Designing an antibody Fv against an RlpA-like barrel domain

The site on this RlpA-like double-psi beta-barrel domain-containing protein from Bacillales poses a problem of mixed chemistry. It is made mostly of loops, with charged lysines and small polar side chains set among scattered hydrophobic ones. A binder must cover the nonpolar surface while replacing the hydrogen bonds that polar groups give up with water. All structures and binding effects described here come from computation, and none has been measured in the laboratory.

Target sequence: MTAAVGEGSPYKCGQVLQIKNVSIPNPKEILVVVVDEVKGFPQNKLNLHEKAFEALGSKTSVGTIKIEITSVLH

Starting Fv: VH: QVQLQQWGAGLLKPSETLSLTCAVYGVSLGLIYEYWIRQPPGKGLEWIGEIDQSGSTDYNPSLKSRVTISVDTSKNQFSLKLSSVTAADTAVYYCARKEGDPLSKGGDLEEIWGQGTMVTVSS VL: DIQMTQSPSSLSASVGDRVTITCRASQSVGYDLNWYQQKPGKAPKLLIYAADDLESGVPSRFSGSGSGTDFTLTISSLQPEDFATYYCQQIVGELYTFGQGTKLEIK

Backbone model:
């Protein structure tokens, strides 16, 4: 389960984030590893790998979901 | 800018198969999701179904037994077939597409619609 | 199925007015709620996704709010081009249902 962040994000490659999908009625939580930093990508967003997006309980065709970062685990 | 152009037969008899095609023009980037939506005259919108890049489909349960959405990647087209039509299937049919590179600027996918095709099923 | 009920069914307003349109889901849809604008003879246009995120190219006078079962579309200062029918759509369930529409007319 992996994610990318924007350049200048408070989260760095190698960090483990506990994230919660608050877009669905019964929120799911997973752990993701930050594996990439992308120039020009917004600092307030995560780009989730397709499997991480699905593990959060949403179809990828939804496109964008609301998440909460509940923990930062090193 | 990506644009959608749709076509197909607009007048059908009961029991025939509705067949519509949507062509995609312009540069396609990143993830792609393609949809069909219909709107009976003077009424609201109804989602028919969708198809992703892998060919995986998801259909409105009330239509699932009669509907097929498919992609022709060589022609950059996707299509709708709806079998055994009745007067209840009379509607404007729209194709739509959500696309984009989720790692590009903004990180969002954009949604684009075709012009619509009026399909009338005679009584 | 998740039913989406819009209020009001129609609304008359003047240019410059602040307009609110509501959408209620029969069960929670979280934040998975879109708003569309449709003008006569035209395809719908996405305005708001994820309940409150503005689609690219949509004027900032449009905003969305709410979560769960109750959602609002707001137009802060109505313009002549905003007279249209507005639809909400949920995308949580197996079937992506639309509300019945709200027709916004010139007063």
């Amino acid at each position: 389960m992996t994610a990318a962040v924007g350049e200048g994000s408070p989260y760095k490659c190698g960090q483990v984030l506990q994230i919660k999908n608050v877009s669905i009625p019964n929120p799911k939580e997973i752990l993701v590893v930050v594996v990439d930093e992308v120039k020009g990508f917004p600092q307030n967003k995560l780009n989730l790998h397709e499997k991480a997006f699905e593990a959060l309980g949403s179809k990828t065709s939804v496109g964008t979901i609301k998440i909460e970062i509940t923990s930062v685990l090193h | 800018q990506v644009q959608l152009q749709q076509w197909g037969a607009g007048l059908l008899k009961p029991s025939e198969t509705l067949s519509l095609t949507c062509a995609v023009y312009g540069v396609s980037l990143g993830l792609i999701y393609e949809y069909w939506i219909r709107q009976p005259p003077g009424k609201g919108l109804e989602w028919i179904g969708e198809i992703d890049q892998s060919g995986s489909t998801d259909y409105n349960p009330s239509l699932k037994s009669r509907v097929t959405i498919s992609v022709d990647t060589s022609k950059n087209q996707f299509s709708l077939k709806l079998s055994s039509v009745t007067a209840a299937d009379t509607a404007v049919y729209y194709c739509a597409r959500k696309e984009g590179d989720p790692l590009s600027k903004g990180g969002d996918l954009e949604e684009i619609w075709g012009q619509g095709t009026m399909v009338t099923v005679s009584s | 199925d998740i039913q989406m009920t819009q209020s009001p069914s129609s609304l008359s307003a003047s240019v410059g007015d602040r307009v609110t349109i509501t959408c209620r889901a029969s069960q929670s849809v979280g934040y998975d709620l879109n708003w569309y604008q449709q003008k006569p003879g035209k395809a719908p246009k996405l305005l708001i996704y994820a309940a409150d995120d503005l689609e690219s190219g949509v004027p900032s006078r449009f905003s969305g709010s709410g979560s769960g079962t109750d959602f609002t579309l707001t137009i802060s200062s109505l313009q002549p081009e905003d007279f249209a029918t507005y639809y909400c759509q949920q995308i949580v369930g197996e079937l992506y249902t639309f509300g019945q529409g709200t027709k916004l007319e010139i007063k």

Binder residues carry the prefix H: for the heavy chain or L: for the light chain, and target residues carry none. Numbering is sequential along each chain. Every mutant is made from and compared with the current lead, initially the starting Fv.

We begin with L:Glu94→Asp in CDR-L3, where the glutamate has no persistent contact with the target. Predicted binding is essentially unchanged, and the glutamate stays. The aspartate finds no partner either, so shortening this acid seems to matter little.

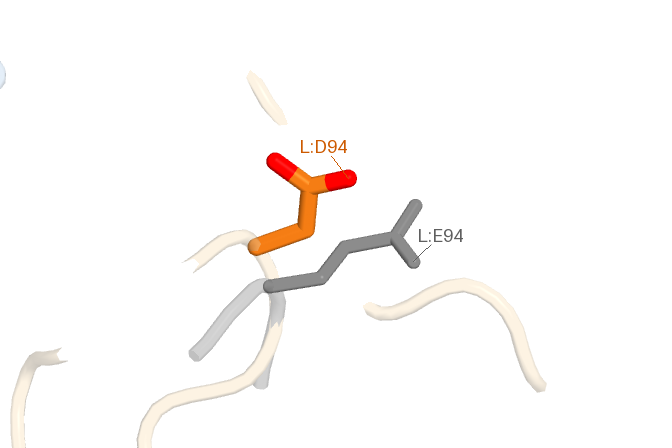
L:Glu94→Asp, with the old side chain gray and the new one orange; target residues, blue in these close-ups, are too distant to appear here. Here and below, any dashes link polar atoms that lie close in one sampled model; the description keeps to bonds found in a majority of the models.

H:Ser104→Ala removes a hydroxyl from a CDR-H3 residue that only grazes Phe41. Expected affinity stays about level, and the substitution is not kept. Alanine grazes Phe41 too, suggesting that the hydroxyl contributes little in this loop arrangement.

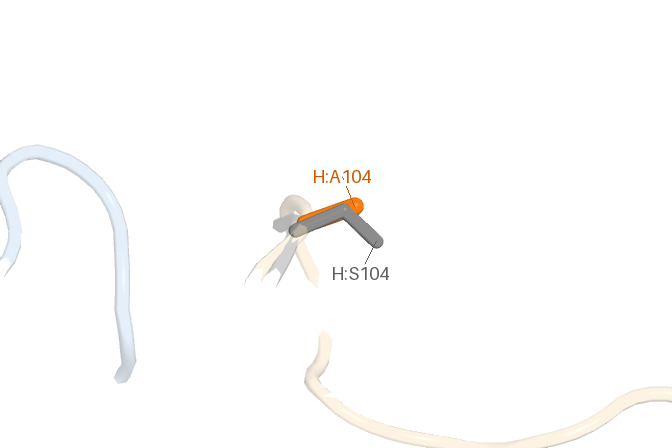
H:Ser104→Ala, with no target residue near enough to draw.

Next comes H:Gly106→Trp + L:Tyr31→Lys + L:Asp32→Phe + L:Ile91→Phe. The glycine backbone hydrogen-bonds to Lys45. L:Tyr31 pairs its backbone with Ser23 and lies against Ser23 and Lys66, while L:Asp32 touches Ser23 and L:Ile91 touches Val62. Predicted binding is much weaker, and the mutant is dropped. It has no reliable bound model, but crowding by the new rings and repulsion from Lys66 are plausible causes.

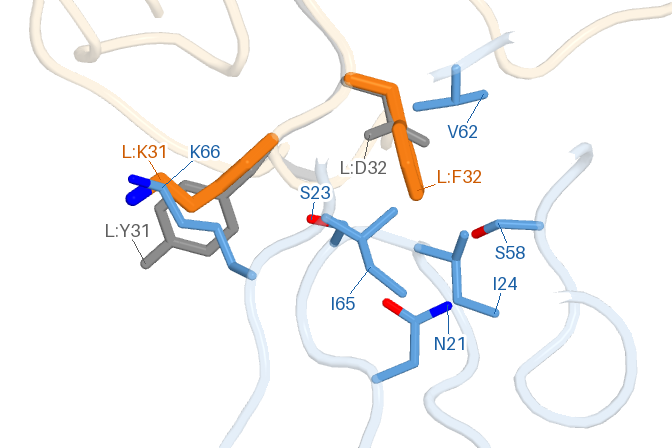
L:Asp32→Phe and L:Tyr31→Lys laid onto the lead's pose, near Ser23, Ile24, Val62 and Lys66.

In H:Asp58→Arg + L:Gly30→Ser + L:Ile91→Pro + L:Tyr96→Trp, the original aspartate forms a salt bridge with Lys59, which the tyrosine also touches and hydrogen-bonds. The glycine skims Ser23, Ile24 and Pro25, and the isoleucine meets Val62. The set is expected to reduce affinity sharply and is discarded. Its placement on the target is uncertain. A positive charge facing Lys59 is one suspect, though no substitution is tested separately.

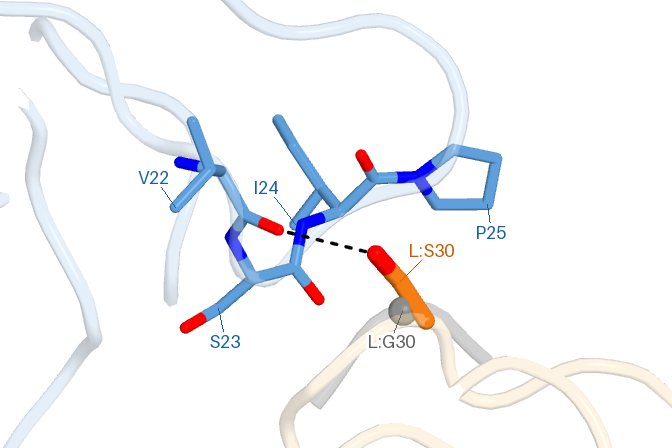
L:Gly30→Ser beside Val22, Ser23, Ile24 and Pro25.

L:Ser28→Thr adds a methyl group to a CDR-L1 residue resting on Pro25. Predicted binding is weaker, so serine remains. The mutant cannot be positioned with confidence, and the contacts do not explain why so small a change matters.

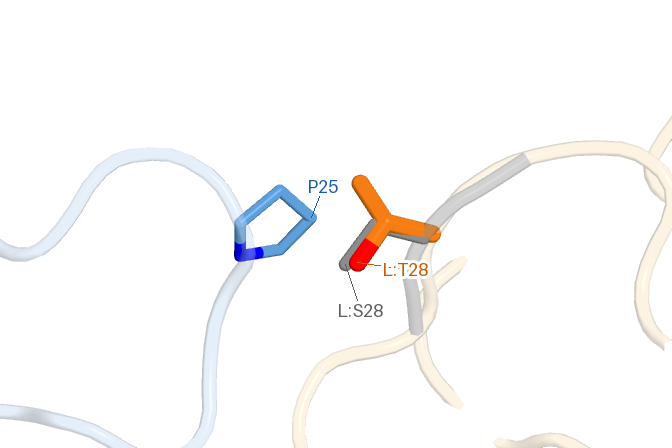
L:Ser28→Thr next to Pro25.

Consider H:Tyr35→Ile + L:Tyr31→His + L:Tyr49→Asp + L:Asp52→Leu. H:Tyr35 has no lasting target contact here, but L:Tyr31 engages Ser23 and Lys66, the framework residue L:Tyr49 covers Thr64, and L:Asp52 pairs with the charge of Lys66. With this set, predicted binding is far weaker, and the lead stands. No dependable pose emerges. Losing aromatic surface and a salt bridge together may account for the decline.

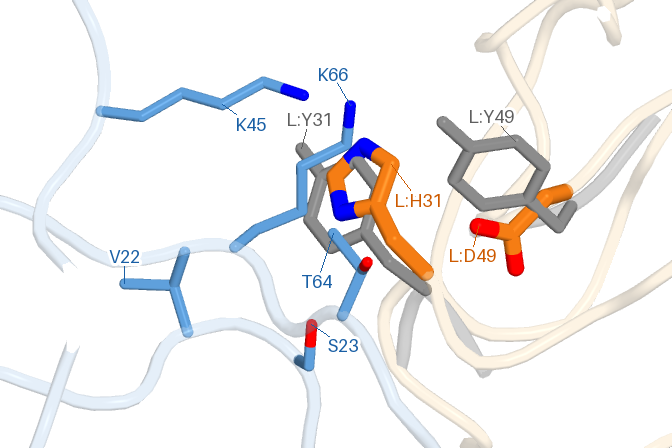
L:Tyr31→His and L:Tyr49→Asp laid onto the lead's pose, near Ser23, Lys45, Thr64 and Lys66.

H:Tyr33→His changes a CDR-H1 ring that hydrogen-bonds to Thr60 and sits against Thr60 and Ser61. Predicted binding is about the same, and tyrosine is retained. Histidine preserves those contacts and bonds to the Ser61 backbone, while L:Tyr96 gains a bond to Ser61. Either polar ring appears adequate, and extra hydrogen bonds need not bring a net gain.

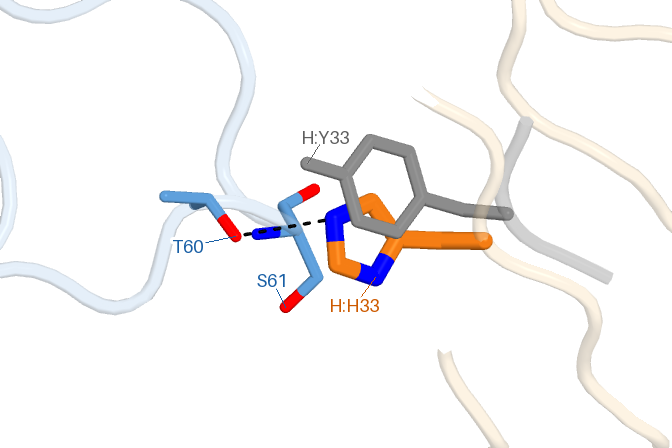
H:Tyr33→His beside Thr60 and Ser61.

L:Val92→Trp enlarges a CDR-L3 side chain that leans on Pro25. The substitution is expected to enhance affinity, and this mutant becomes the current lead. The indole covers Ile24 as well as Pro25. Burying more of this hydrophobic patch probably outweighs the packing lost between L:Asp32 and Ser23 and between L:Tyr96 and Lys59.

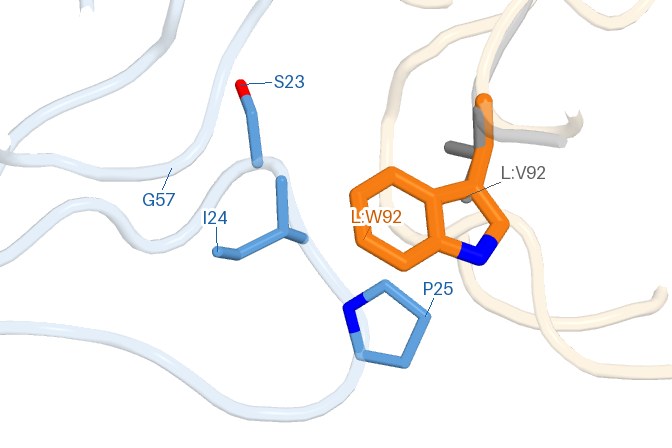
L:Val92→Trp with Ser23, Ile24, Pro25 and Gly57.

Now take H:Tyr35→Arg + L:Ser28→Phe + L:Asp52→Glu + L:Asp53→Ser. In the current lead, H:Tyr35 hydrogen-bonds to the Ser61 backbone, L:Ser28 meets Pro25, and the CDR-L2 aspartates form salt bridges with Lys66. Predicted binding is much weaker, and nothing is carried forward. No trustworthy pose is available, but disturbing the acids around Lys66 and adding a cation near a lysine-rich site could both contribute.

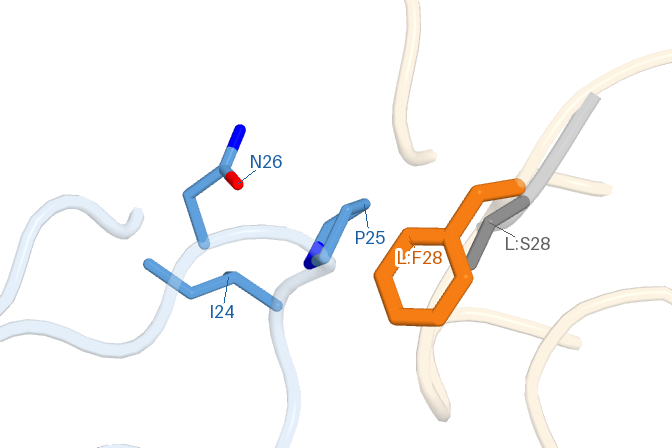
L:Ser28→Phe laid onto the lead's pose, near Ile24, Pro25 and Asn26.

L:Tyr31→Leu replaces the ring lying against Ser23 and Lys66, on a residue whose backbone bonds to that of Ser23. It is expected to reduce affinity and is set aside. Leucine makes the same contacts, so they offer no explanation. Perhaps a flat ring fits somewhat better in this setting.

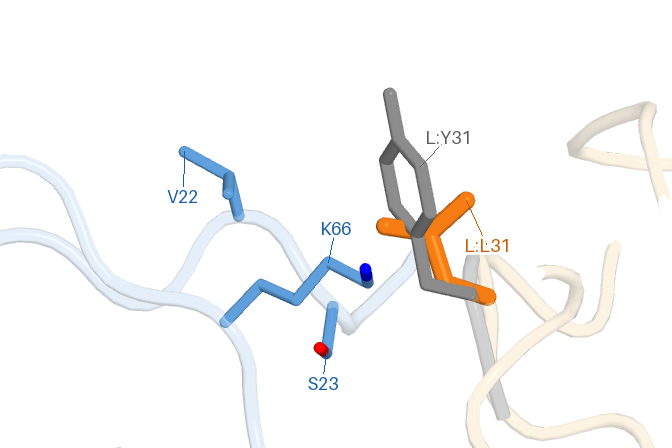
L:Tyr31→Leu with Val22, Ser23 and Lys66.

L:Asp32→Glu lengthens a CDR-L1 acid that now only brushes Ser23, Ile24 and Val62. Predicted binding is stronger, making this the current lead. Glutamate settles against Ser23 and Val62 and hydrogen-bonds to Ser58. The charge is unchanged, so the benefit likely comes from the reach of the extra methylene.

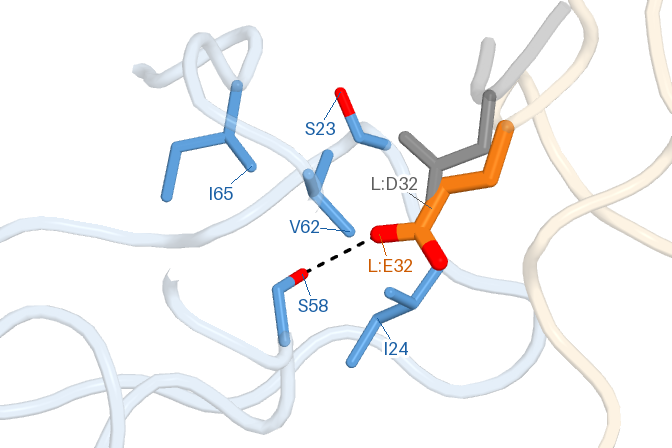
L:Asp32→Glu among Ser23, Ile24, Ser58, Val62 and Ile65.

H:Pro102→Tyr + H:Leu103→Asn + H:Ser104→Ala + H:Lys105→Asn rewrites the tip of CDR-H3. At this stage the proline and leucine lightly touch Phe41 and Asn47, the leucine also grazes Val38, and the serine and lysine have no steady partners. The combination is expected to enhance affinity and becomes the current lead.

H:Tyr102 lies against Glu50, Phe53 and Thr60, and its backbone bonds to Asn47 and the Leu48 backbone. H:Asn103 touches Lys45 and hydrogen-bonds to Asn47. Backbone pairing links H:Asn103 to Gly63 and Ile65, H:Ala104 to Leu46, and H:Asn105 to Ile65. H:Ala104 and H:Asn105 both meet Ile67, and H:Asn105 also touches Asn44 and bonds to the Asn44 and Ile67 backbones. H:Gly106 loses its bond to Lys45.

The loop now pairs with the target much as a beta strand would, perhaps helped by removing proline, which lacks a backbone NH. Credit belongs to the set, especially since H:Ser104→Ala alone was neutral.

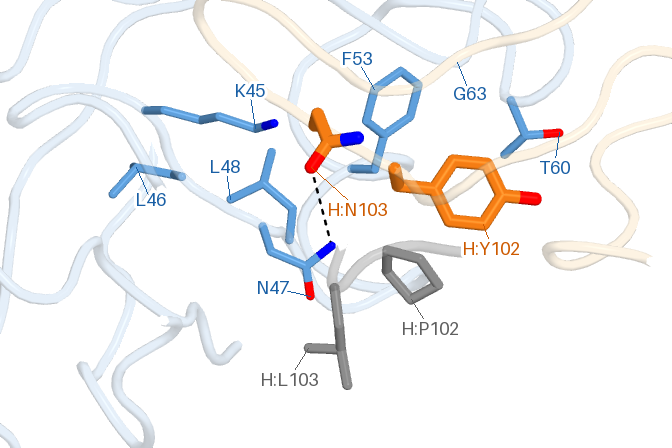
H:Leu103→Asn and H:Pro102→Tyr, with the old binder laid onto the new pose, near Lys45, Asn47, Leu48, Phe53, Thr60 and Gly63.

In H:Glu50→Asp + H:Tyr102→Phe + H:Asp108→Trp + L:Glu32→Val, H:Glu50 starts in slight contact with Ser61 and H:Tyr102 holds the contacts just described. H:Asp108 forms a salt bridge with Lys45, and L:Glu32 engages Ser58 and Val62. Predicted binding is far weaker, so the lead is kept. H:Phe102 retains the ring packing and Leu48 pairing but loses the Asn47 bond. H:Asp50 has no steady partner, H:Trp108 merely grazes Thr64, and L:Val32 makes only faint contacts. Polar interactions seem to have been surrendered with little in return.

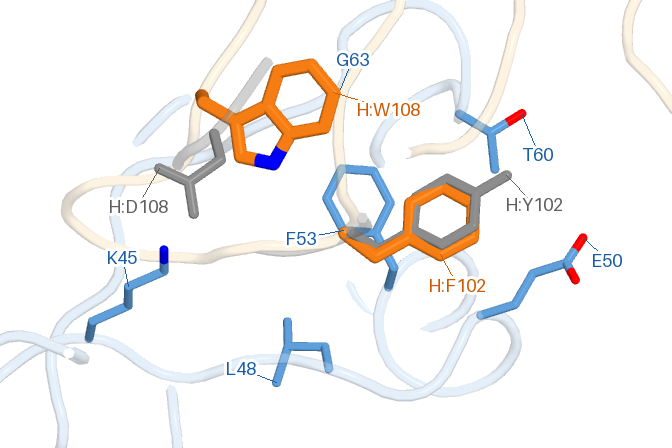
H:Tyr102→Phe and H:Asp108→Trp with Lys45, Leu48, Glu50, Phe53 and Thr60.

Another mutant is H:Asn103→Leu + L:Val29→Ile + L:Tyr31→Leu + L:Tyr96→Phe. The asparagine contacts Lys45 and Asn47 and pairs with Gly63 and Ile65, while the valine skims Ser23 and Pro25. L:Tyr31 engages Ser23 and Lys66, and L:Tyr96 touches Lys59 and hydrogen-bonds to Ser61. Here predicted binding is stronger, and the whole set enters the current lead.

H:Leu103 keeps the backbone pairing and lies against Phe41, Lys45 and Asn47. L:Ile29 and L:Leu31 match the earlier contacts, and L:Phe96 stays on Lys59 without the Ser61 bond. H:Glu50 and H:Asp58 gain salt bridges to Lys59, and H:Asp101 bonds to Asn47. Lost are the H:Asp108 salt bridge and the backbone bonds from H:Tyr102 to Asn47 and L:Gly93 to Lys59. Covering Phe41 and pairing Lys59 may drive the gain. L:Tyr31→Leu was unfavorable alone, so it may simply be carried by its companions.

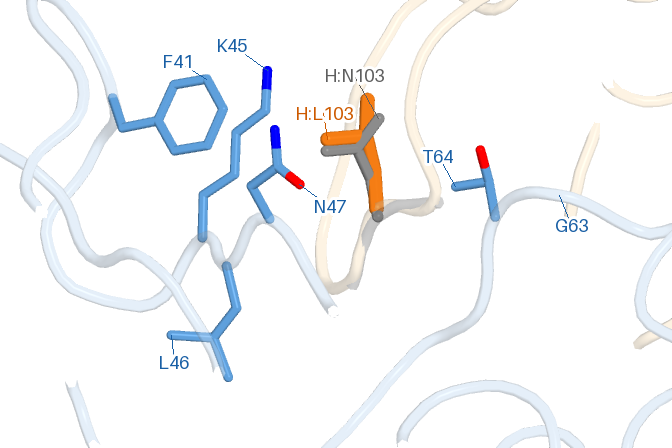
H:Asn103→Leu among Phe41, Lys45, Leu46, Asn47, Gly63 and Thr64.

L:Ile91→Val trims a side chain that rests on Val62. Expected affinity hardly moves, and isoleucine stays. Valine still reaches Val62, L:Glu32 loses its contact there, and the H:Leu103 backbone gains a bond to Thr64. Either branched side chain appears sufficient.

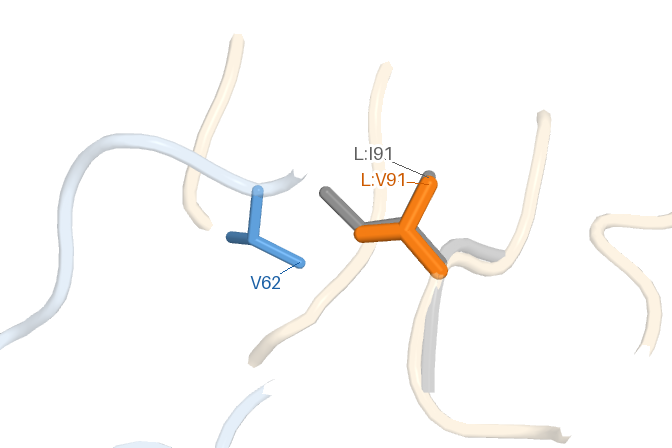
L:Ile91→Val beside Val62.

H:Tyr33→Thr + H:Ala104→Ile + H:Gly106→Trp + L:Ser28→Phe alters the tyrosine on Thr60 and Ser61, the alanine on Leu46 and Ile67, a glycine grazing Lys45 and Thr64, and the serine on Pro25. These changes are expected to reduce affinity greatly and are rejected. The pose shifts, leaving H:Ile104 just brushing Asn47 and H:Trp106 just brushing Phe41. H:Tyr102 loses Thr60 and its Leu48 pairing, and H:Asp101 no longer packs against Asn47. H:Thr33 keeps only Ser61, while L:Phe28 still meets Pro25. The added bulk probably unseats CDR-H3.

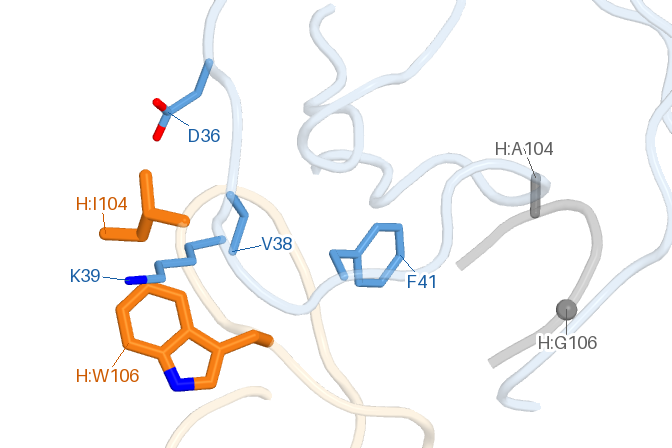
H:Ala104→Ile and H:Gly106→Trp, with the old binder laid onto the new pose, near Asp36, Val38, Lys39 and Phe41.

In H:Tyr33→Leu + H:Asp58→Tyr + H:Leu103→Glu + L:Glu32→Tyr, the original residues contact, respectively, Thr60 and Ser61; Lys59; Phe41, Lys45, Asn47, Gly63 and Ile65; and Ser23, Ser58 and Val62. Predicted binding is much weaker, and the lead is unchanged. H:Glu103 gains a salt bridge to Lys45 but loses Phe41, Asn47 and Gly63. L:Tyr32 adds Ile24 and Thr64, and the L:Gly93 backbone bonds to Lys59. However, H:Leu33 loses Thr60, H:Glu50 and H:Tyr58 both fail to pair with Lys59, and bonds from H:Glu50 to Ser61 and H:Lys98 to Val62 disappear. The new contacts apparently cannot repay these losses.

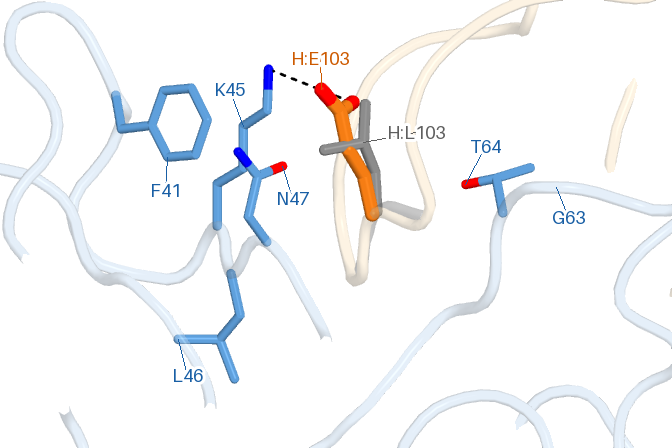
H:Leu103→Glu with Phe41, Lys45, Leu46, Asn47, Gly63 and Thr64.

H:Lys98→Leu removes a CDR-H3 amine that hydrogen-bonds to the backbones of Ser61 and Val62. Predicted binding is weaker, so lysine is kept. Leucine only skims Ser61, Val62 and Gly63. H:Ile32 gains contact with Gly63 and H:Leu103 with Thr64, but H:Asp101 loses Asn47 and H:Tyr102 no longer packs against Leu48. The amine likely satisfies backbone carbonyls, which a hydrocarbon cannot do, and helps position the loop.

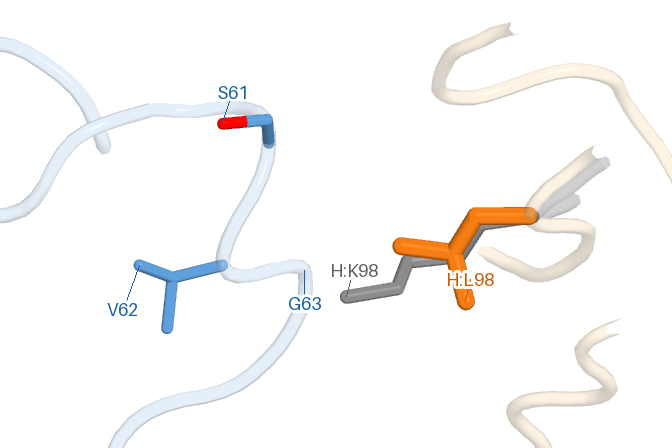
H:Lys98→Leu beside Ser61, Val62 and Gly63.

The best design overall carries H:Pro102→Tyr + H:Ser104→Ala + H:Lys105→Asn + L:Val29→Ile + L:Tyr31→Leu + L:Asp32→Glu + L:Val92→Trp + L:Tyr96→Phe, with H:Leu103 restored. Its interface is modelled with confidence, and its predicted binding is far stronger than that of the starting Fv.

Final Fv: VH: QVQLQQWGAGLLKPSETLSLTCAVYGVSLGLIYEYWIRQPPGKGLEWIGEIDQSGSTDYNPSLKSRVTISVDTSKNQFSLKLSSVTAADTAVYYCARKEGDYLANGGDLEEIWGQGTMVTVSS VL: DIQMTQSPSSLSASVGDRVTITCRASQSIGLELNWYQQKPGKAPKLLIYAADDLESGVPSRFSGSGSGTDFTLTISSLQPEDFATYYCQQIWGELFTFGQGTKLEIK

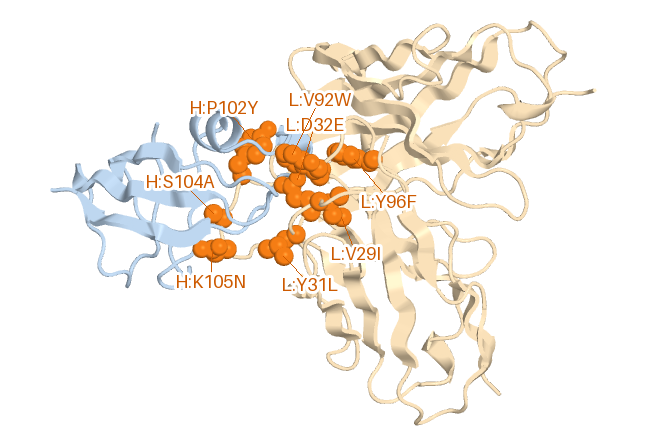
The final complex, with the target pale blue, the binder pale orange and side chains that differ from the start as orange spheres.

For this target, the predictions favor a CDR-H3 whose backbone pairs with Leu46, Leu48, Gly63 and Ile65. The favored loop has an aromatic H:Tyr102 against Phe53, a hydrophobic H:Leu103 against Phe41, a small H:Ala104 and a polar H:Asn105, though these were selected in groups. Single substitutions give clearer support to the large ring of L:Trp92 over Ile24 and Pro25, the reach of L:Glu32 toward Ser58, and the amine of H:Lys98 at the Ser61 and Val62 backbones.

Around these, the predictions favor keeping the acids H:Glu50 and H:Asp58 at Lys59, and L:Asp52 and L:Asp53 at Lys66. A polar ring suits the place of H:Tyr33, a branched aliphatic side chain suits that of L:Ile91, and L:Ser28 is best left small. The changes to avoid, judging mostly from combined mutants, are stripping the target lysines of their acidic partners, placing positive charge beside them, and adding bulk at H:Ala104 or H:Gly106.